Researcher: The target is a ubiquitin-like domain-containing protein from Nepetoideae, possibly just one domain of it. Its sequence is: MEGRATTSGKSRLDQPLQHKTVVAIKSQDGDTAYYRVEREKKIGVLLSIYCKGRNIKKSDVTFIHDGVRIQPTKTFIQLGIKDGDEIDAMVHQNGGGYLC

The starting minibinder is: SIIGRRIVTVPRPLSKEEIMALMEKVFEEFLAEIRRHGLSPDEVVVVVEPDKSGLRLTFDLIEIN

Structure prediction before any mutation:
Amino acid sequence: MEGRATTSGKSRLDQPLQHKTVVAIKSQDGDTAYYRVEREKKIGVLLSIYCKGRNIKKSDVTFIHDGVRIQPTKTFIQLGIKDGDEIDAMVHQNGGGYLC
Amino acid sequence: SIIGRRIVTVPRPLSKEEIMALMEKVFEEFLAEIRRHGLSPDEVVVVVEPDKSGLRLTFDLIEIN
């Protein structure tokens, strides 16, 4: 009930974060990483974090949410991602970019 | 920039529900601790990843210039 006195010019993470969501990225190997992100952010940043953490090139991975290939310029809101939703990370066998 | 980091390890796998509950619980506790120390970060980044036989949670406190 406390801490609501902060002026709007400096409001931050003082309250429960209603603009946050948890997103899971699930690999084909069964590994899952969970991320707490701001819904207003572009998803491409998260995808980059995932790839860097696993030492994988983005060009070798396709990210799918709800059966649709993710466009990295979209926000979590624009993609309709809900709290706890899973993103599938599909690592290519690197068959020469034929998949498209 | 990062003004603080907390790492929590769990020596066993957790279910999705357990992970999400743990993220929320630890996050709330961490925020309360931050307030008691007079810190006011702009953002907290939380990542949960597999770590051998369990999980690793990383909390980064970020202050934007």

Modeller: Every structure and binding effect discussed here is computed, and none is measured.

Researcher: What does I19V+L31M+E49D do to the binder?

Modeller: It is predicted to be harmful, so the starting design remains the parent sequence. Helix residue I19 rests against target Y34, while L31 and E49 only graze the target. Valine may be too short to reach that ring, but the variant has no reliable docking position to inspect.

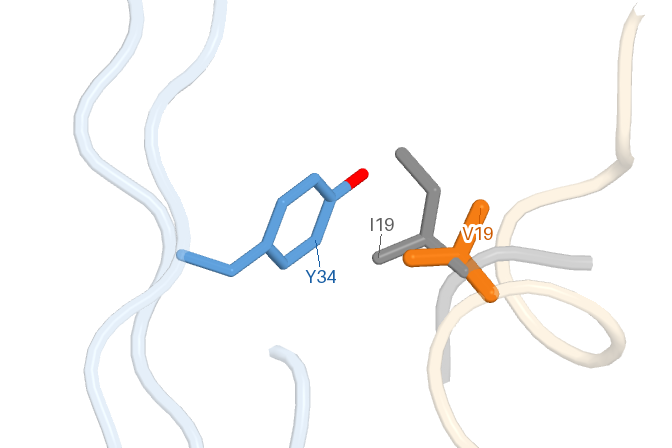
Replacement I19V beside target Y34, with the old side chain gray, the new one orange and target residues blue. Only one of the repeated predictions is pictured each time, with dashes for its possible hydrogen bonds; the text follows the consensus of the predictions, so the two can differ.

Researcher: How about K16Y+E24K, both in the helix?

Modeller: That variant is less likely to bind, by the model, and cannot be placed with confidence. Binder K16 hydrogen-bonds to the backbone of target G84, which a rigid tyrosine might struggle to do. Lysine at 24 also puts positive charge near target R36. Either could matter.

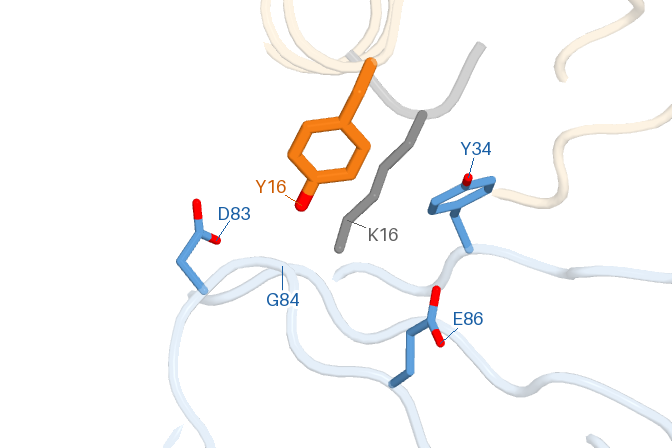
Replacement K16Y with target Y34, D83, G84 and E86.

Researcher: And E24R+R35Q?

Modeller: The pair is predicted to be harmful. Binder E24 brushes target R36, and binder R35 brushes target L13 and D14. Position 24 again turns positive beside an arginine, so repulsion is plausible, though the new placement is too uncertain to tell.

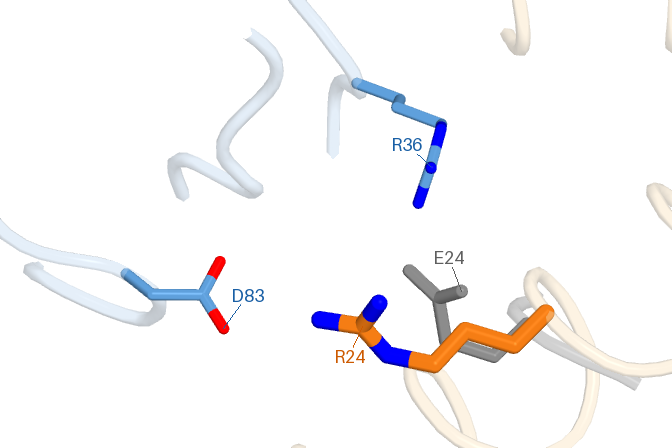
Replacement E24R, laid onto the earlier design's pose, with target R36 and D83.

Researcher: What happens with I19F+E24V+E43Q?

Modeller: Binding is less likely, by the model, and no dependable complex emerges. Phenylalanine could crowd target Y34, and valine removes the acid near target R36. On the binder's second strand, E43 lies near target E38 but forms a salt bridge with target K41, so glutamine gives up an attraction along with a repulsion.

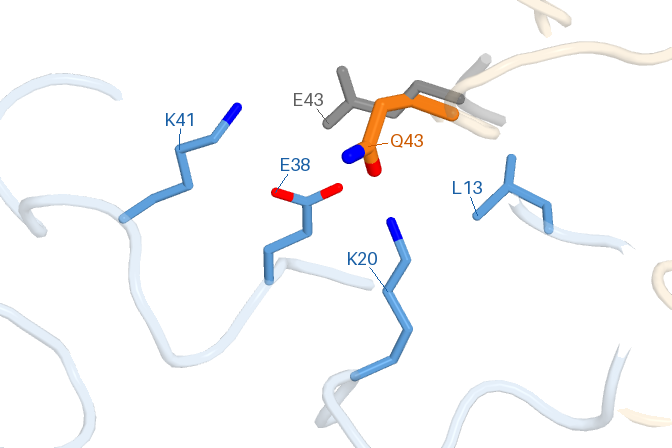
Replacement E43Q, laid onto the earlier design's pose, with target L13, K20, E38 and K41.

Researcher: What about M23L+L31I+E43N?

Modeller: It is predicted to be harmful, with uncertain docking, so the parent sequence is unchanged. Binder M23 nestles among target V22, Y34 and R36, where branched leucine may fit less well than flexible methionine. Asparagine at 43 cannot keep the salt bridge, while L31 has little contact to lose.

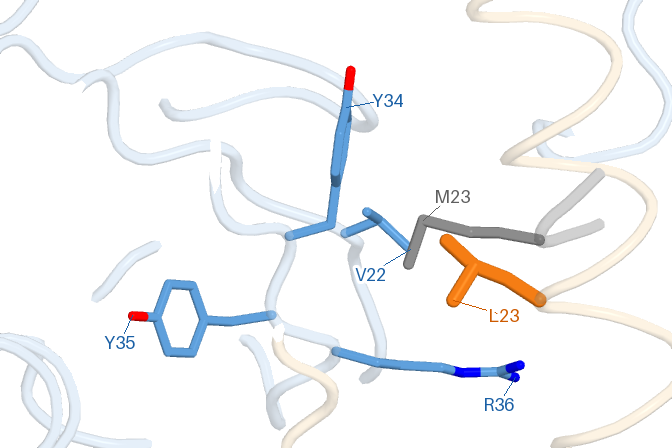
Replacement M23L with target V22, Y34, Y35 and R36.

Researcher: How does F27Y+R36K+V48A fare?

Modeller: It is far more likely to bind, by the model, and becomes the parent sequence. Binder Y27 lies against target R36 as phenylalanine does, and binder position 36 has no lasting contact either way. A48 keeps the backbone hydrogen bond to target Y34 but loses valine's side-chain contact. A smaller residue may let the strands settle together, although no replacement can be credited alone.

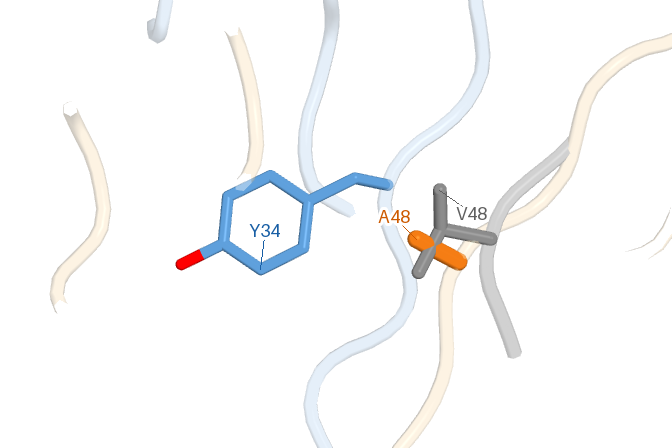
Replacement V48A with target Y34.

Researcher: What follows from I19L+E43R+V46P?

Modeller: This is predicted to be very harmful, leaving no credible placement. Binder V46 hydrogen-bonds backbone to backbone with target R36. Proline lacks the amide hydrogen and distorts strands, making it the natural suspect. Arginine at 43 could also repel target K41, and leucine reshapes the contact with target Y34.

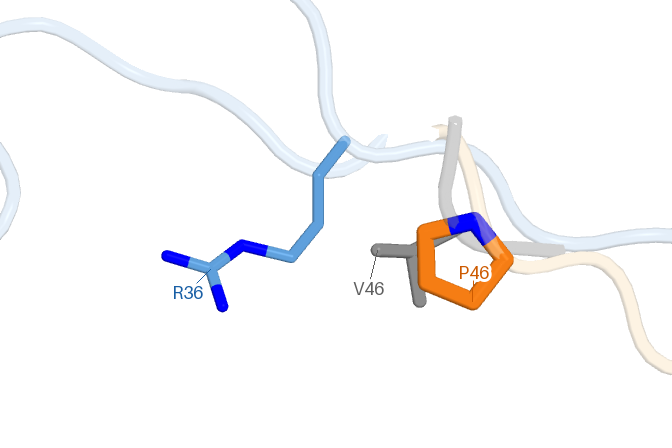
Replacement V46P with target R36.

Researcher: And K16F+V46A+E49D?

Modeller: The variant is much less likely to bind, by the model. Binder F16 touches target Y34 but loses lysine's hydrogen bond and contact with target G84. A46 keeps the backbone pairing, and D49 trades contact with target A33 for a salt bridge to target R54. The binder shifts position, and its new contacts apparently do not compensate.

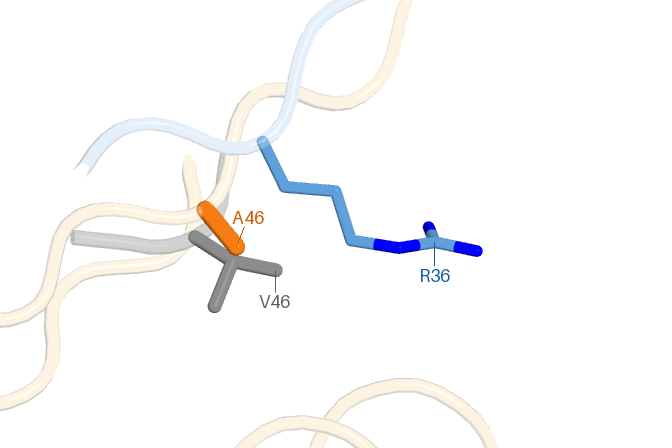
Replacement V46A with target R36.

Researcher: What does R5T+I34M do?

Modeller: It is predicted to be helpful and is carried forward. Neither position, in the binder's first strand and helix, touches the target consistently. Elsewhere, binder V45 gains contact with target V37 and binder P50 with target Y34, while a few contacts fade and binder E43 nears the like-charged target E38. Any benefit is presumably indirect.

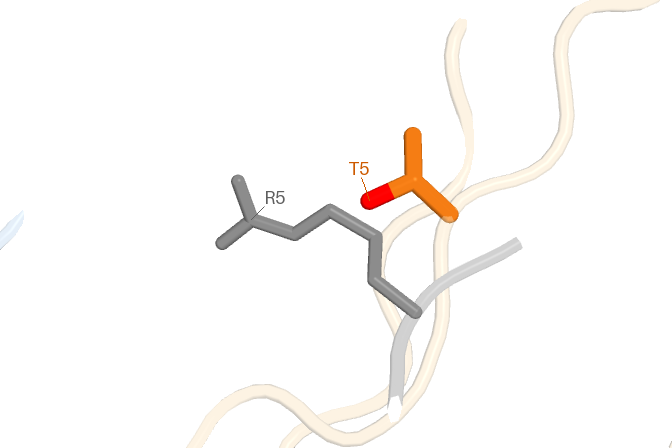
Replacement R5T, with no target residue close enough to draw.

Researcher: How about I3L+D42S+E49K?

Modeller: This variant is more likely to bind, by the model, and takes over as the parent sequence. Binder positions 3 and 42 make no regular target contact, and K49 merely skims target T32 and A33. Binder I64 displaces I62 as the partner of target V45. These small differences do not explain the gain.

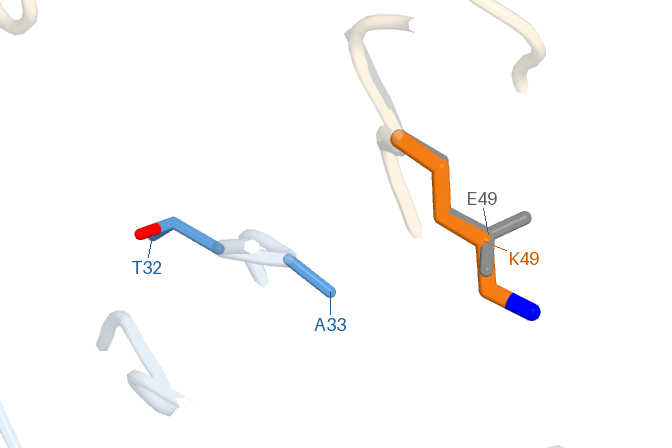
Replacement E49K with target T32 and A33.

Researcher: What about V45L+V47Y+P50V, all on the second strand?

Modeller: Together they are predicted to be very harmful. Binder V45 sits against target V37 and I49, whereas leucine leaves both for target Y35. Binder Y47 adds contact with target A33, and V50 adds a backbone hydrogen bond to target T32. I infer that filling the hydrophobic patch matters more than these additions.

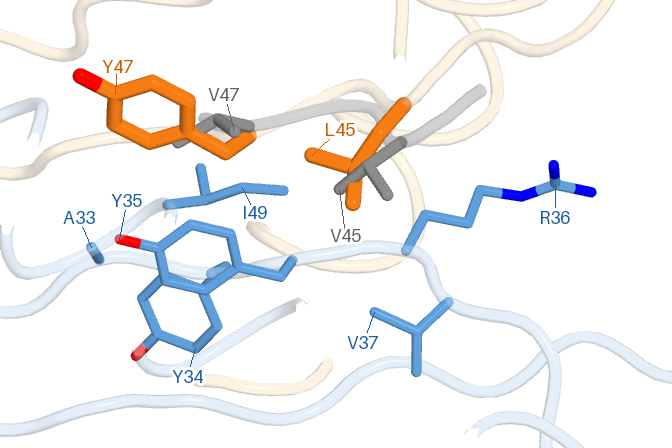
Replacements V45L and V47Y with target A33, Y34, Y35, R36, V37 and I49.

Researcher: And Y27F+V46I?

Modeller: That makes binding less likely, by the model. Binder F27 still lies against target R36, and I46 keeps its backbone bond while adding side-chain contact there. Other contacts rearrange, with binder E43 losing its salt bridge to target K41. The missing hydroxyl or the extra bulk could be responsible.

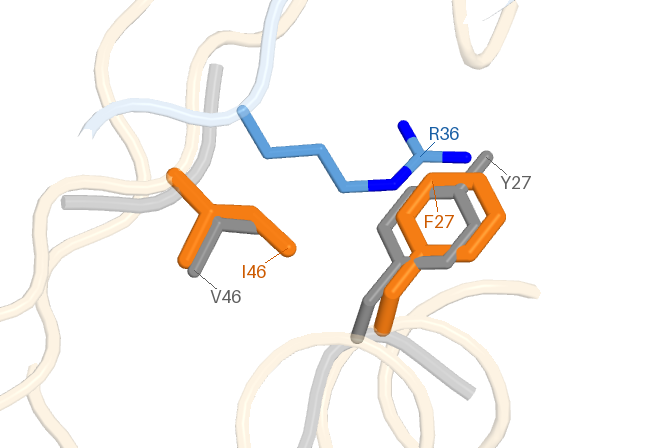
Replacements V46I and Y27F with target R36.

Researcher: What comes of R6I+E29L?

Modeller: It is predicted to be harmless, with no real gain, so the parent sequence stays. Neither binder position engages the target before or after, which probably explains why swapping charges for hydrophobic side chains changes so little.

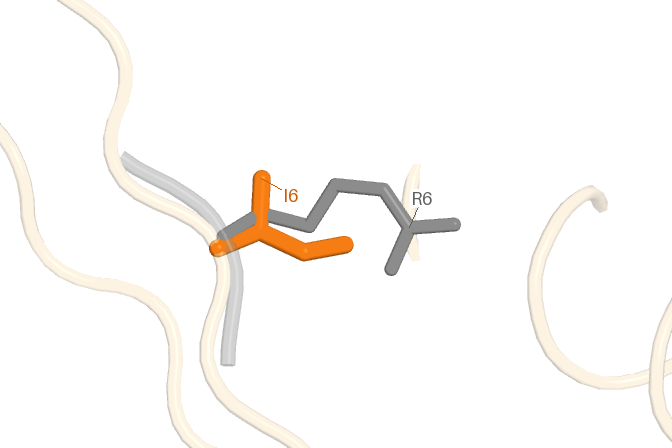
Replacement R6I, with no target residue near enough to show.

Researcher: How does P50R+I64E do?

Modeller: The model finds it less likely to bind. Binder P50 rests on target Y34, which arginine hardly reaches, and glutamate at 64 abandons the contact with target V45. Binder K49 gains a salt bridge to target D31 but also approaches target R54. Losing the nonpolar contacts is the likely cost.

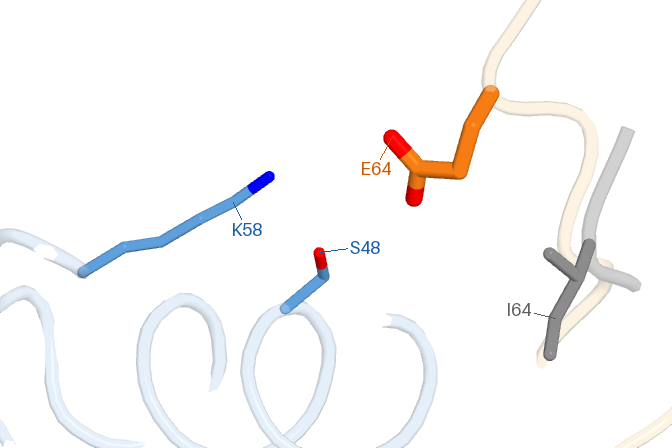
Replacement I64E, with the old binder laid onto the new pose, beside target S48 and K58.

Researcher: What about V45M+K49L?

Modeller: It is predicted to be strongly harmful. Binder M45 keeps target I49 but exchanges target V37 for Y35, while L49 settles against target A33. Binder M23 and I64 also lose contacts. Both longer side chains at 45 miss target V37, suggesting that the site suits compact valine, though neither comes as a lone replacement.

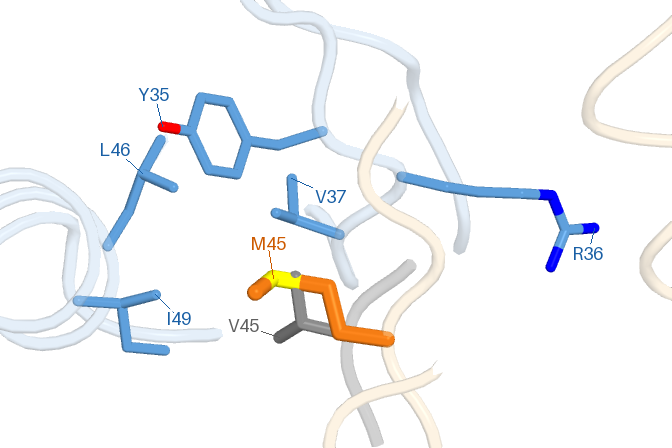
Replacement V45M with target Y35, R36, V37, L46 and I49.

Researcher: And Y27Q+K52N?

Modeller: This is predicted to be harmless, about level with the parent sequence, and is not kept. Binder Q27 hydrogen-bonds to target R36 in place of the ring contact, while binder E24 loses its salt bridge there. Loop position 52 only grazes target D31 either way. An aromatic ring at 27 therefore seems dispensable.

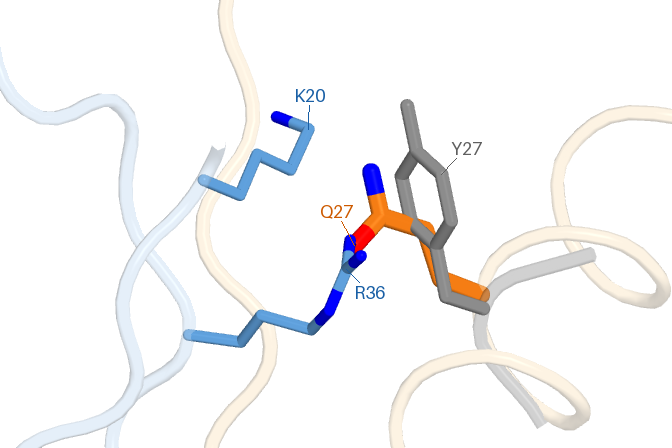
Replacement Y27Q with target K20 and R36.

Researcher: What does K16H+I19M+V44Q do?

Modeller: It is less likely to bind, by the model. Binder H16 preserves the hydrogen bond to target G84 but loses contact with target Y34, which M19 still touches. Q44 drops a faint contact with target R36, and binder M20 loses target G84. The helix may sit less snugly.

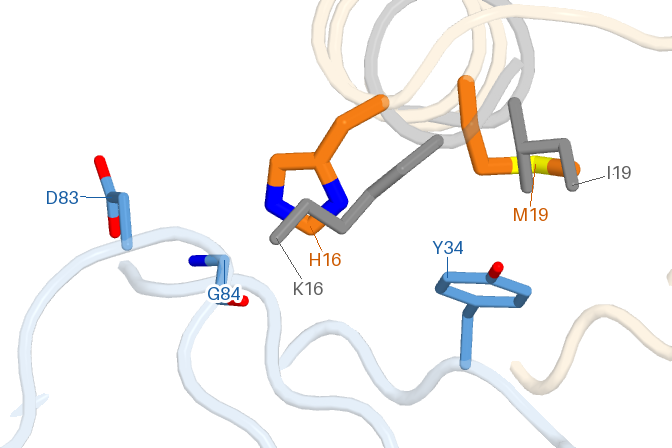
Replacements K16H and I19M with target Y34, D83 and G84.

Researcher: Which design is best overall?

Modeller: The one combining F27Y+R36K+V48A, R5T+I34M and I3L+D42S+E49K. By the model, it is far more likely to bind than the starting design, and its interface is confidently predicted. Its sequence is: SILGTRIVTVPRPLSKEEIMALMEKVYEEFLAEMRKHGLSPSEVVVVAKPDKSGLRLTFDLIEIN

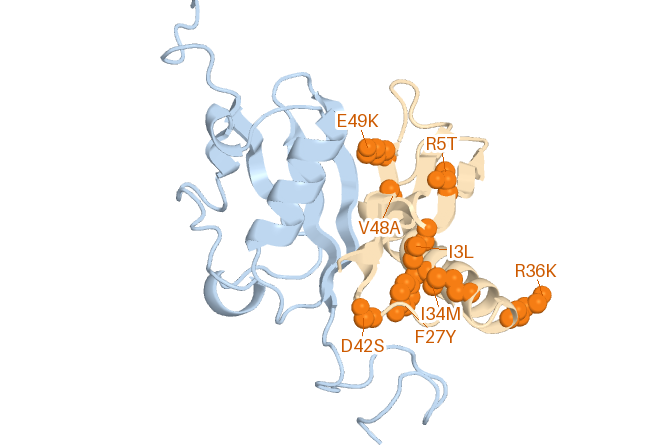
The final complex, with the target pale blue, the binder pale orange and side chains that differ from the start as orange spheres.

Researcher: What does this target want from a binder?

Modeller: The predictions favor a strand that pairs with the target's, through backbone hydrogen bonds from binder V46 to target R36 and binder A48 to target Y34. Compact nonpolar side chains suit this strand: V45 against target V37 and I49, V47 against target Y35, and P50 against target Y34. Binder E43 adds a salt bridge to target K41, and binder I64 covers target V45.

On the helix, they favor lysine at 16 to reach the backbone of target G84, with hydrophobic I19, M20 and M23 covering the surface around target V22 and Y34. Target R36 is best met by an acid at 24 and tyrosine or glutamine at 27.

They disfavor proline at 46, longer side chains at 45, rings at 16, positive charge at 24, loss of the acid at 43, and charged residues at 50 and 64. Every round combines replacements, so each of these preferences remains an inference.